# Recognising an edge of TusB with a nanobody

Charged groups on a protein surface are already well served by water, so a binder must offer them something comparable while also covering the nonpolar atoms nearby. One site on the sulfurtransferase complex subunit TusB, from an unclassified Oleiphilus, poses both demands, with acidic, basic and hydrophobic side chains close together. All structures and binding outcomes here are computed by a model, and none is measured in an assay.

The target sequence: MSTLHSINLPPSSKSDWETLINGLNDTDDVILIEDACYATTDLSLVNRILERIPHIYTLESDTLSRGLEPPLNKQVILCNYEMFVQLSCEHTKVISWTR

The starting nanobody: QVQLQESGGGLVQAGGSLRLSCAASGTNSRRYPMGWYRQAPGKEREFVAAILPVGFTKYADSVKGRFTISRDNAKNTVYLQMNSLKPEDTAVYYCAVLRGFGPDADDALYWGQGTQVTVSS

Predicted starting complex, target first:
């Protein structure tokens, strides 16, 4: 059983991010969308996630539209919408972290 | 503790095809990208292709359209289908388990021992 975690909450939503990170299983993936893409500039937050899982995906359109540069960490992967759909299909469930 | 075993190399005429295989043993390696690099004599090891566990691929410009990387996560095996081979493709081909999505070889966690591919004109 594996979960794709989709999050649109900014890093300032600390309680939600903490809950997400503490609940990660090593078979899970995380995709950052909308304001969650700002997390790619928070090295501490990125490193905490990467201690649990090997990669973080960030939606390219949301990243670029916010003026964010491509991530320097090779384990943070720019993801187009086709990749997002494929990620969703390859996990047994998707959890959306919103609001 | 991860072991990588390449196979499928050999001698082939220009324009021909080969299929390389790399079987990985070890827990959790299926959660990492895998890739192929190659090294011709006297040259640096160069990126060929990489594939994520979820199937996304990346290729060096010199092989796009000719080579196809694929993986079977159940068998923990990665493949490289090489079509329209050219003499400049002659090299030792190395399988790798990667931390990232390439092309940086310094992020390789484990390397195979390599398989020779020779393309004659």
């Amino acid at each position: 059983m594996s979960t794709l975690h989709s999050i649109n909450l900014p890093p300032s939503s600390k309680s939600d991010w903490e809950t997400l990170i503490n609940g990660l299983n090593d078979t899970d993936d995380v995709i950052l969308i909308e304001d969650a893409c700002y997390a790619t500039t928070d090295l501490s937050l990125v490193n905490r996630i990467l201690e649990r899982i090997p990669h973080i995906y960030t939606l390219e359109s949301d990243t670029l539209s916010r003026g964010l540069e491509p991530p320097l960490n090779k384990q943070v992967i720019l993801c187009n919408y086709e990749m997002f759909v494929q990620l969703s299909c390859e996990h047994t469930k998707v959890i959306s972290w919103t609001r | 503790q991860v072991q990588l075993q390449e196979s499928g190399g050999g001698l082939v005429q220009a324009g021909g095809s080969l299929r390389l295989s790399c079987a990985a043993s070890g827990t959790n390696s299926r959660r990492y990208p895998m890739g192929w690099y190659r090294q011709a004599p006297g040259k640096e090891r160069e990126f060929v292709a990489a594939i994520l566990p979820v199937g996304f691929t990346k290729y060096a410009d010199s092989v796009k359209g000719r080579f196809t990387i694929s993986r079977d996560n159940a068998k923990n095996t990665v493949y490289l289908q090489m079509n329209s081979l050219k003499p400049e493709d002659t090299a030792v081909y190395y399988c790798a388990v990667l931390r990232g999505f390439g092309p940086d070889a310094d992020d390789a966690l484990y390397w195979g021992q390599g398989t020779q591919v020779t393309v004659s004109s």

Residues are numbered sequentially along each chain, not by an antibody convention. The site includes the target's acidic stretch from D26 to D29, loops bearing P54, H55, K74 and Q75, strand residues Y57 and I77, and a helical face from E82 to E90. Substitutions are always in the binder. Each design is made from and compared with the template, the best design so far, which is initially the starting nanobody.

## The acidic stretch and its neighbours

The first design carries R31K, in CDR1, and is predicted to be a weaker binder than the template. Binder R31 forms a salt bridge with target D29, hydrogen-bonds to the backbone of D26 and D28, and lies against T27 and P54. Lysine keeps the charge but only grazes the target's D26, P54 and H55. The likely difference is geometry: arginine's flat guanidinium group can donate hydrogen bonds in several directions across a span that lysine's amine cannot cover.

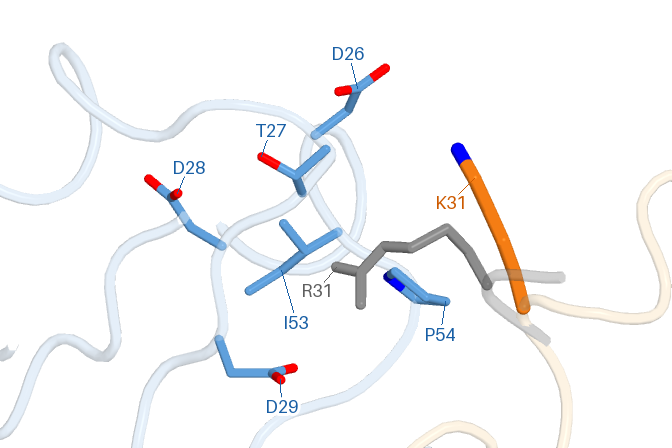
R31K beside target D26 to D29 and P54, with the old side chain gray, the new one orange and target residues blue. Here and below, any dashes link polar atoms that lie close in one sampled model; the discussion ignores those that don't recur across predictions.

According to the model, R99N in CDR3 likely has no effect on binding. Both residues rest against target Q75 and hydrogen-bond to target H55 through their own backbone. A main-chain bond needs no particular side chain, which may be why this arginine can be exchanged. The template keeps R99.

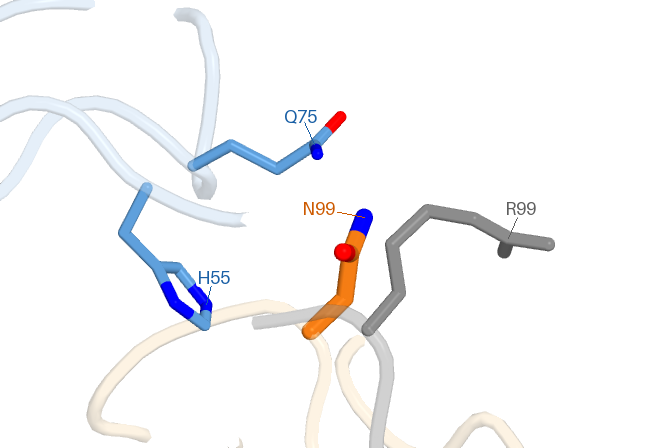
R99N with target H55 and Q75.

With V54Y/G55H in CDR2, the predicted association is about as strong as in the template. Binder V54 touches target L87 and makes a backbone hydrogen bond to Q86. Tyrosine gives up that bond, but covers the target's L87, E90 and D29 and hydrogen-bonds to D29. At binder position 55, glycine brushes target Q86 and histidine finds no lasting partner. Gains and losses may cancel, and neither substitution is kept.

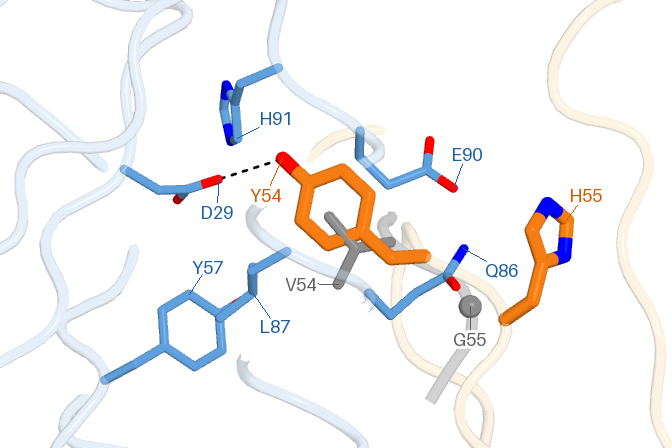
V54Y/G55H with target D29, Q86, L87 and E90.

Back in CDR1, R31N greatly weakens predicted binding. The model cannot place this design on the target with confidence, so its contacts are unknown. Asparagine is short and neutral, and probably can neither replace the salt bridge to target D29 nor span the neighbouring backbone as arginine does.

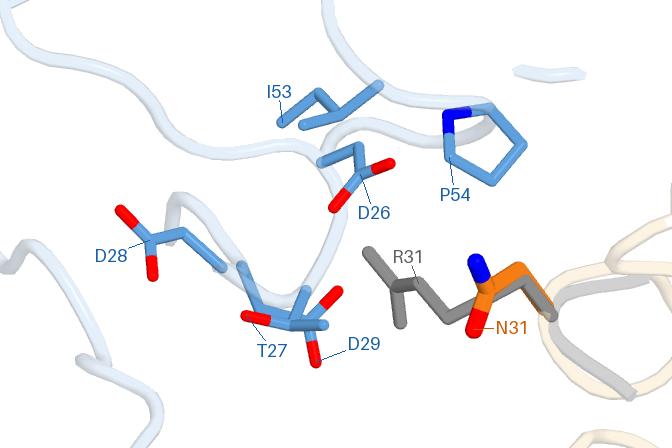
R31N with target D26 to D29.

## The P54–H55 loop and the helical face

The Y32L/P33L design is expected to be a far weaker binder. In the template, binder Y32 lies on target P54 and binder P33 on target H55. With leucines in their place, no reliable complex emerges. Hydrophobic character alone evidently does not suffice, although either substitution could be responsible.

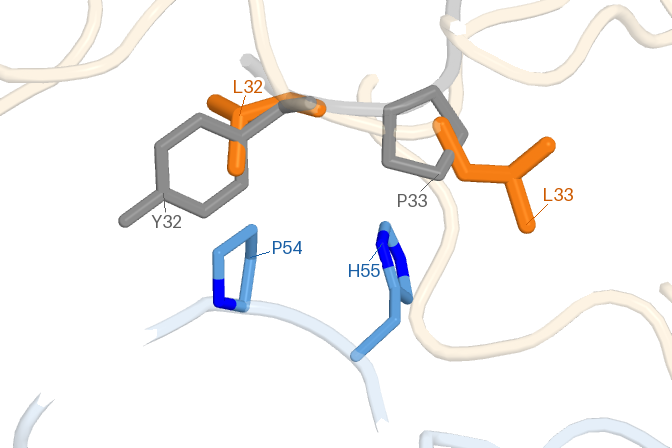
Y32L/P33L with target P54 and H55.

The model indicates that P33V/F56W likely enhances binding. Valine retains proline's contact with target H55 and adds a backbone hydrogen bond to it; unlike proline, valine has an amide hydrogen to donate. In CDR2, F56 lies on target M83 and Q86, whereas the larger tryptophan covers E82 and M83 and hydrogen-bonds to Q86. Both changes are plausible contributors, and the credit cannot be divided. This design becomes the template.

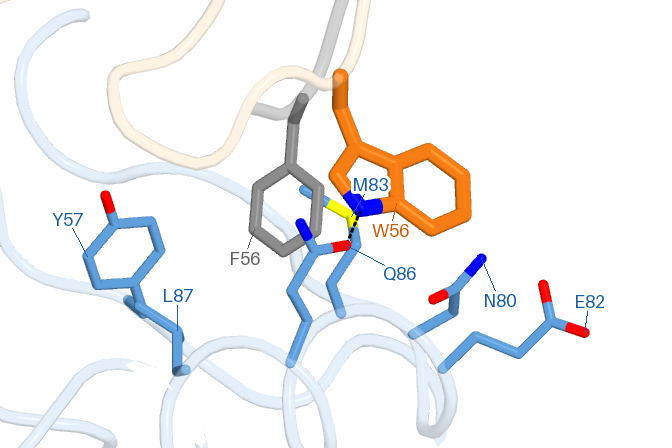
F56W with target E82, M83 and Q86.

In the R31L/R99K design, the computed association is far weaker, and the binder has no dependable placement. Leucine cannot supply R31's salt bridge to target D29 or its hydrogen bonds to D26 and D28. R99 bonds to target H55 through its backbone and has already tolerated asparagine, so position 31 is the likelier cause.

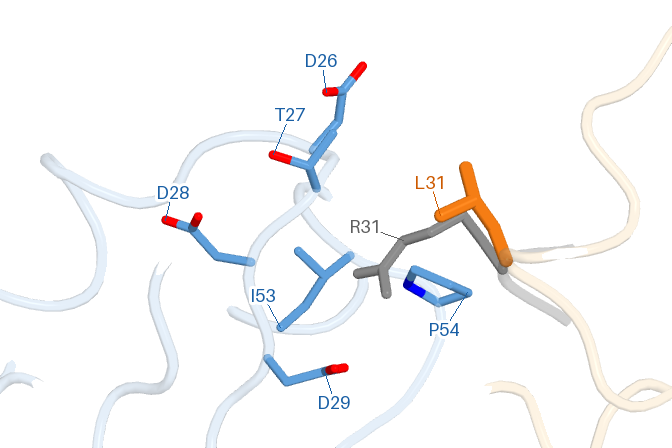
R31L with target D26 to D29.

In CDR2, V54D sharply weakens predicted binding, leaving no trustworthy model of the complex. The template's valine sits against target Q86, L87 and E90, with a backbone hydrogen bond to Q86. Aspartate would put a negative charge beside both a leucine and a glutamate, probably paying for lost hydration and for repulsion. Tyrosine, tolerated here alongside G55H, offers nonpolar surface and no charge.

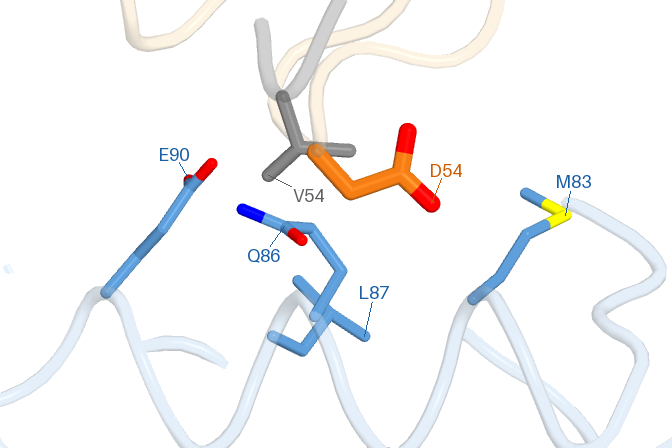
V54D with target Q86, L87 and E90.

## Around K74 and P54

The D107E design, altered in CDR3, is predicted to be neither stronger nor weaker. Binder D107 forms a salt bridge with target K74. The longer glutamate still touches that lysine but loses the bridge, while binder L52 gains contact with target M83. Either the new contact compensates or the ion pair is worth little, as is common at protein surfaces. D107 stays.

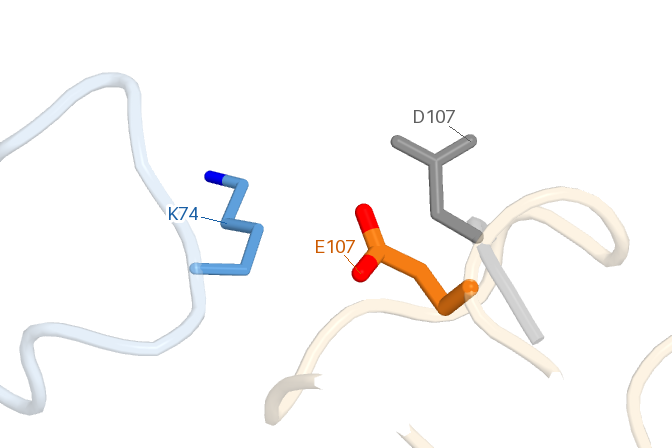
D107E with target K74.

By the model's estimate, Y32R in CDR1 likely improves binding. Tyrosine and arginine both lie against target P54, so the contacts do not explain the gain. Added positive charge near the target's acidic stretch may help, but no new salt bridge appears. R32 enters the template.

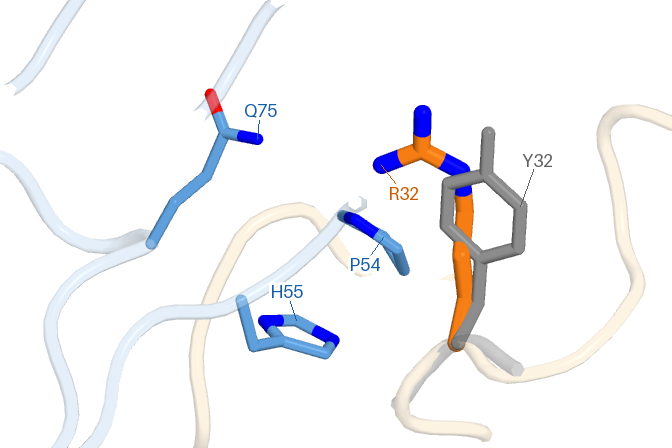
Y32R with target P54, H55 and Q75.

## The helical face and its flanks

With R32N/V54S, the modelled association is much weaker, and no convincing arrangement is found. The design shortens the binder side chain covering target P54 and replaces the valine against target Q86, L87 and E90 with a small polar residue. Loss of covering surface at either place could account for the result.

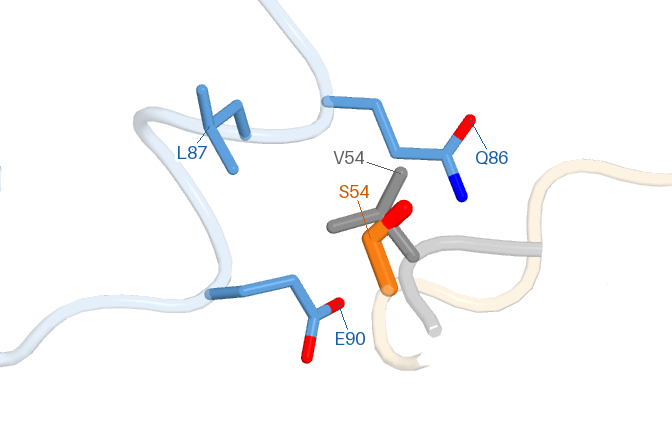
V54S with target Q86, L87 and E90.

Spanning CDR1 and CDR2, R31F/W56Y greatly reduces predicted binding, and the binder's position again becomes uncertain. Phenylalanine has no side-chain donors for target D26, D28 and D29, while tyrosine offers less ring surface than tryptophan to target E82, M83 and Q86. The result agrees with the other replacements of R31, so it says little about tyrosine at position 56.

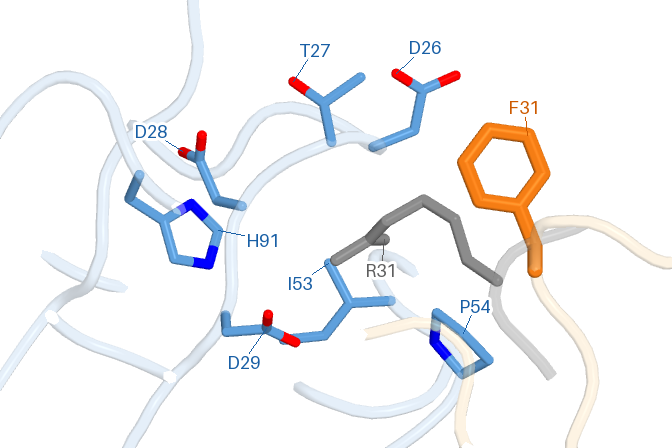
R31F with target D26 to D29.

The L52Y/W56F design, altered within CDR2, is predicted to be a far weaker binder. L52 only skims target Y57, I77 and M83, whereas tyrosine settles against I77. Phenylalanine keeps tryptophan's contacts with target E82 and M83 but loses Q86. Elsewhere, binder R31 gains contact with target P54 and binder V54 with target M83, while binder V33 loses its backbone bond to target H55. The binder may be reseating less favourably, though neither substitution can be singled out.

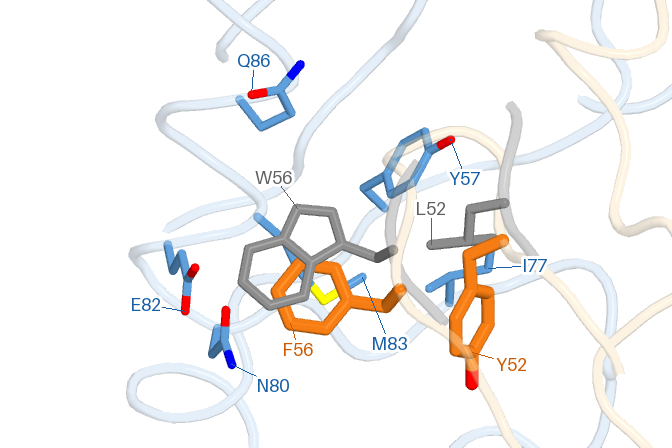
L52Y/W56F with target Y57, I77, E82, M83 and Q86.

## CDR3 beside K74 and I77

The model suggests that G100R likely diminishes binding a great deal, and it yields no reliable complex. Binder G100 makes only glancing contact with target K74. Arginine introduces bulk and a like charge there, and also removes glycine's backbone freedom. This design alone cannot separate those effects.

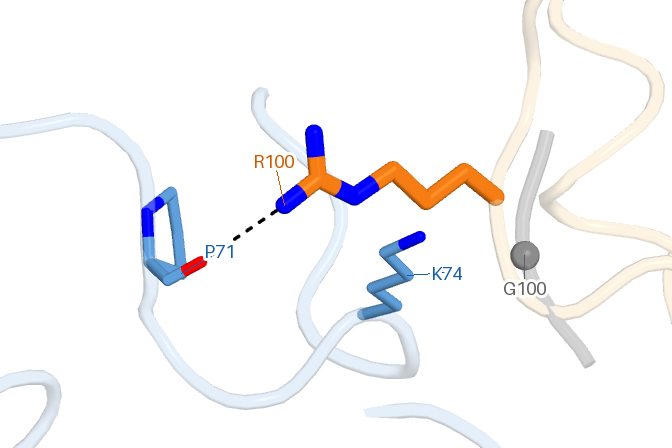
G100R with target P71 and K74.

In the G100S design, the predicted association is also far weaker. Serine makes fuller contact with target K74 than glycine does, and binder D104 gains a salt bridge to the same lysine, so the contacts do not account for the loss. Since even a small neutral side chain is costly, the loop may need a conformation that only glycine adopts easily.

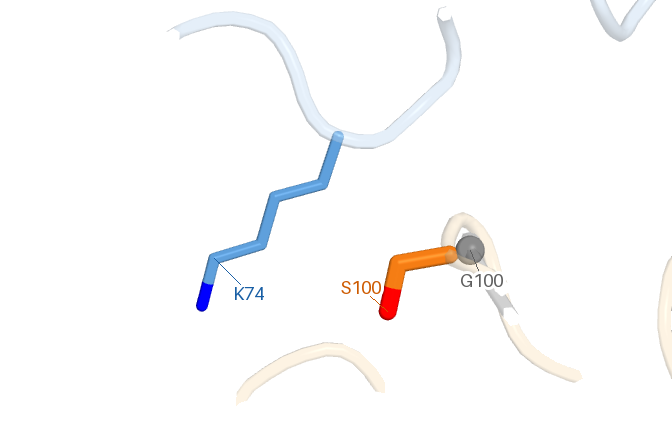
G100S with target K74.

One residue along, F101L strengthens predicted binding. Phenylalanine grazes target K74, whereas leucine grazes target I77. Binder W56 gains contact with target N80. Binder R99 leaves target Q75 and regains its backbone bond to target H55, which had lapsed in the template, while binder V33 loses its own. Leucine itself touches so little that the benefit may come from letting the neighbouring loops settle. L101 is carried forward.

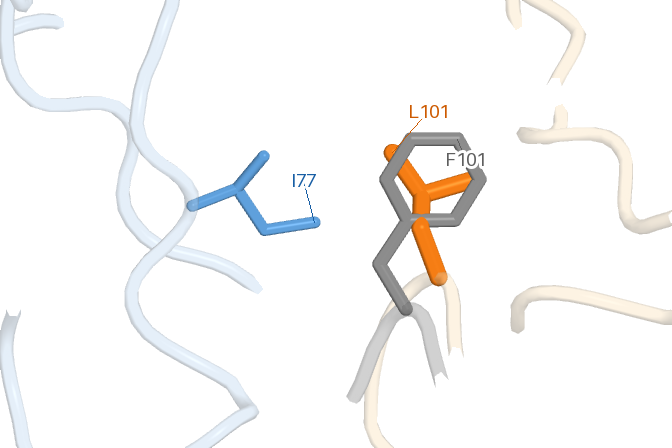
F101L with target I77.

The G100D design, built from this new template, is expected to be a far weaker binder and cannot be positioned with confidence. Aspartate might seem a natural partner for target K74, which the glycine just brushes. Yet positive, neutral and negative replacements all fare badly, pointing to loop shape or lack of room rather than charge.

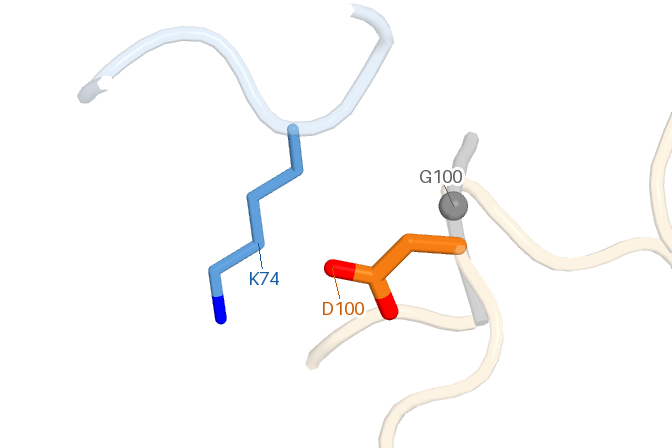
G100D with target K74.

According to the model, L101Y likely lowers binding severely. Tyrosine presses on target I77 more fully than leucine, and binder D107 recovers a salt bridge to target K74. However, binder V33 loses contact with target H55, and binder W56 with target N80. The ring may gain its local contact by displacing the other loops, which would fit leucine's advantage over phenylalanine too.

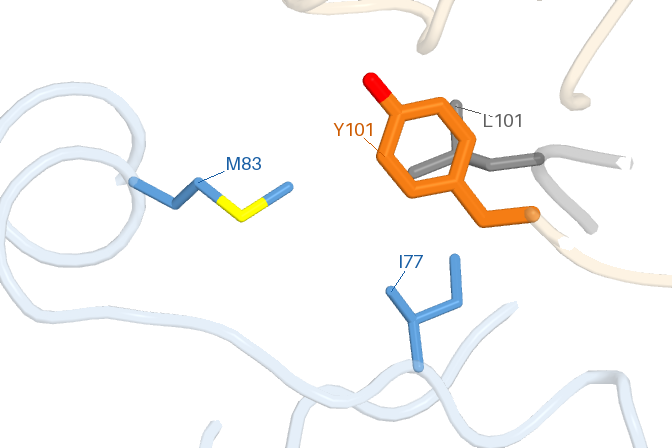
L101Y with target I77 and M83.

With G102S, the computed association is weaker than in the template. Glycine has no steady partner on the target, whereas serine touches K74, and binder V33 recovers its backbone bond to target H55. These added contacts do not explain the decline; a cost to the loop's conformation is possible. G102 is retained.

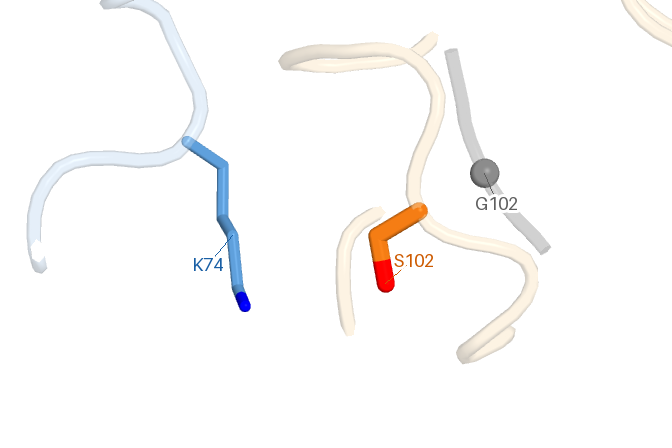
G102S with target K74.

## The assembled interface

The best design is the template carrying Y32R/P33V/F56W/F101L. It is predicted to bind far better than the starting nanobody, with a confidently modelled interface.

Its sequence: QVQLQESGGGLVQAGGSLRLSCAASGTNSRRRVMGWYRQAPGKEREFVAAILPVGWTKYADSVKGRFTISRDNAKNTVYLQMNSLKPEDTAVYYCAVLRGLGPDADDALYWGQGTQVTVSS

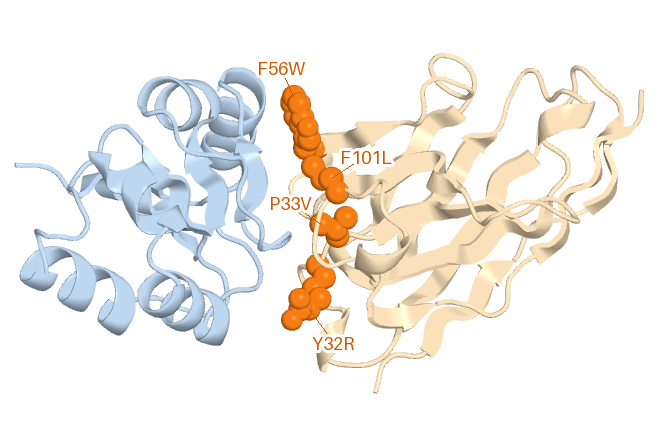
The final complex, with the target pale blue, the binder pale orange and the side chains that differ from the start as orange spheres.

The predictions favour, above all, arginine at binder position 31, paired with target D29 and the backbone of D26 and D28. Even lysine falls short. Beside it, they favour R32 over tyrosine against target P54, and V33 against target H55.

On the target's helical face, they favour an uncharged side chain with nonpolar surface at binder position 54, against L87 and E90, and tryptophan at 56, across N80, E82 and M83. The support for V33 and W56 is joint. An acid at binder position 54 is best avoided.

In CDR3, the predictions favour glycine at 100 and 102, and leucine rather than an aromatic ring at 101. Position 99, which bonds to target H55 through its backbone, accepts asparagine, and position 107 accepts either acid. Extra contact with target K74 or I77 is a poor goal in itself, since several designs gain it and are still predicted to bind more weakly.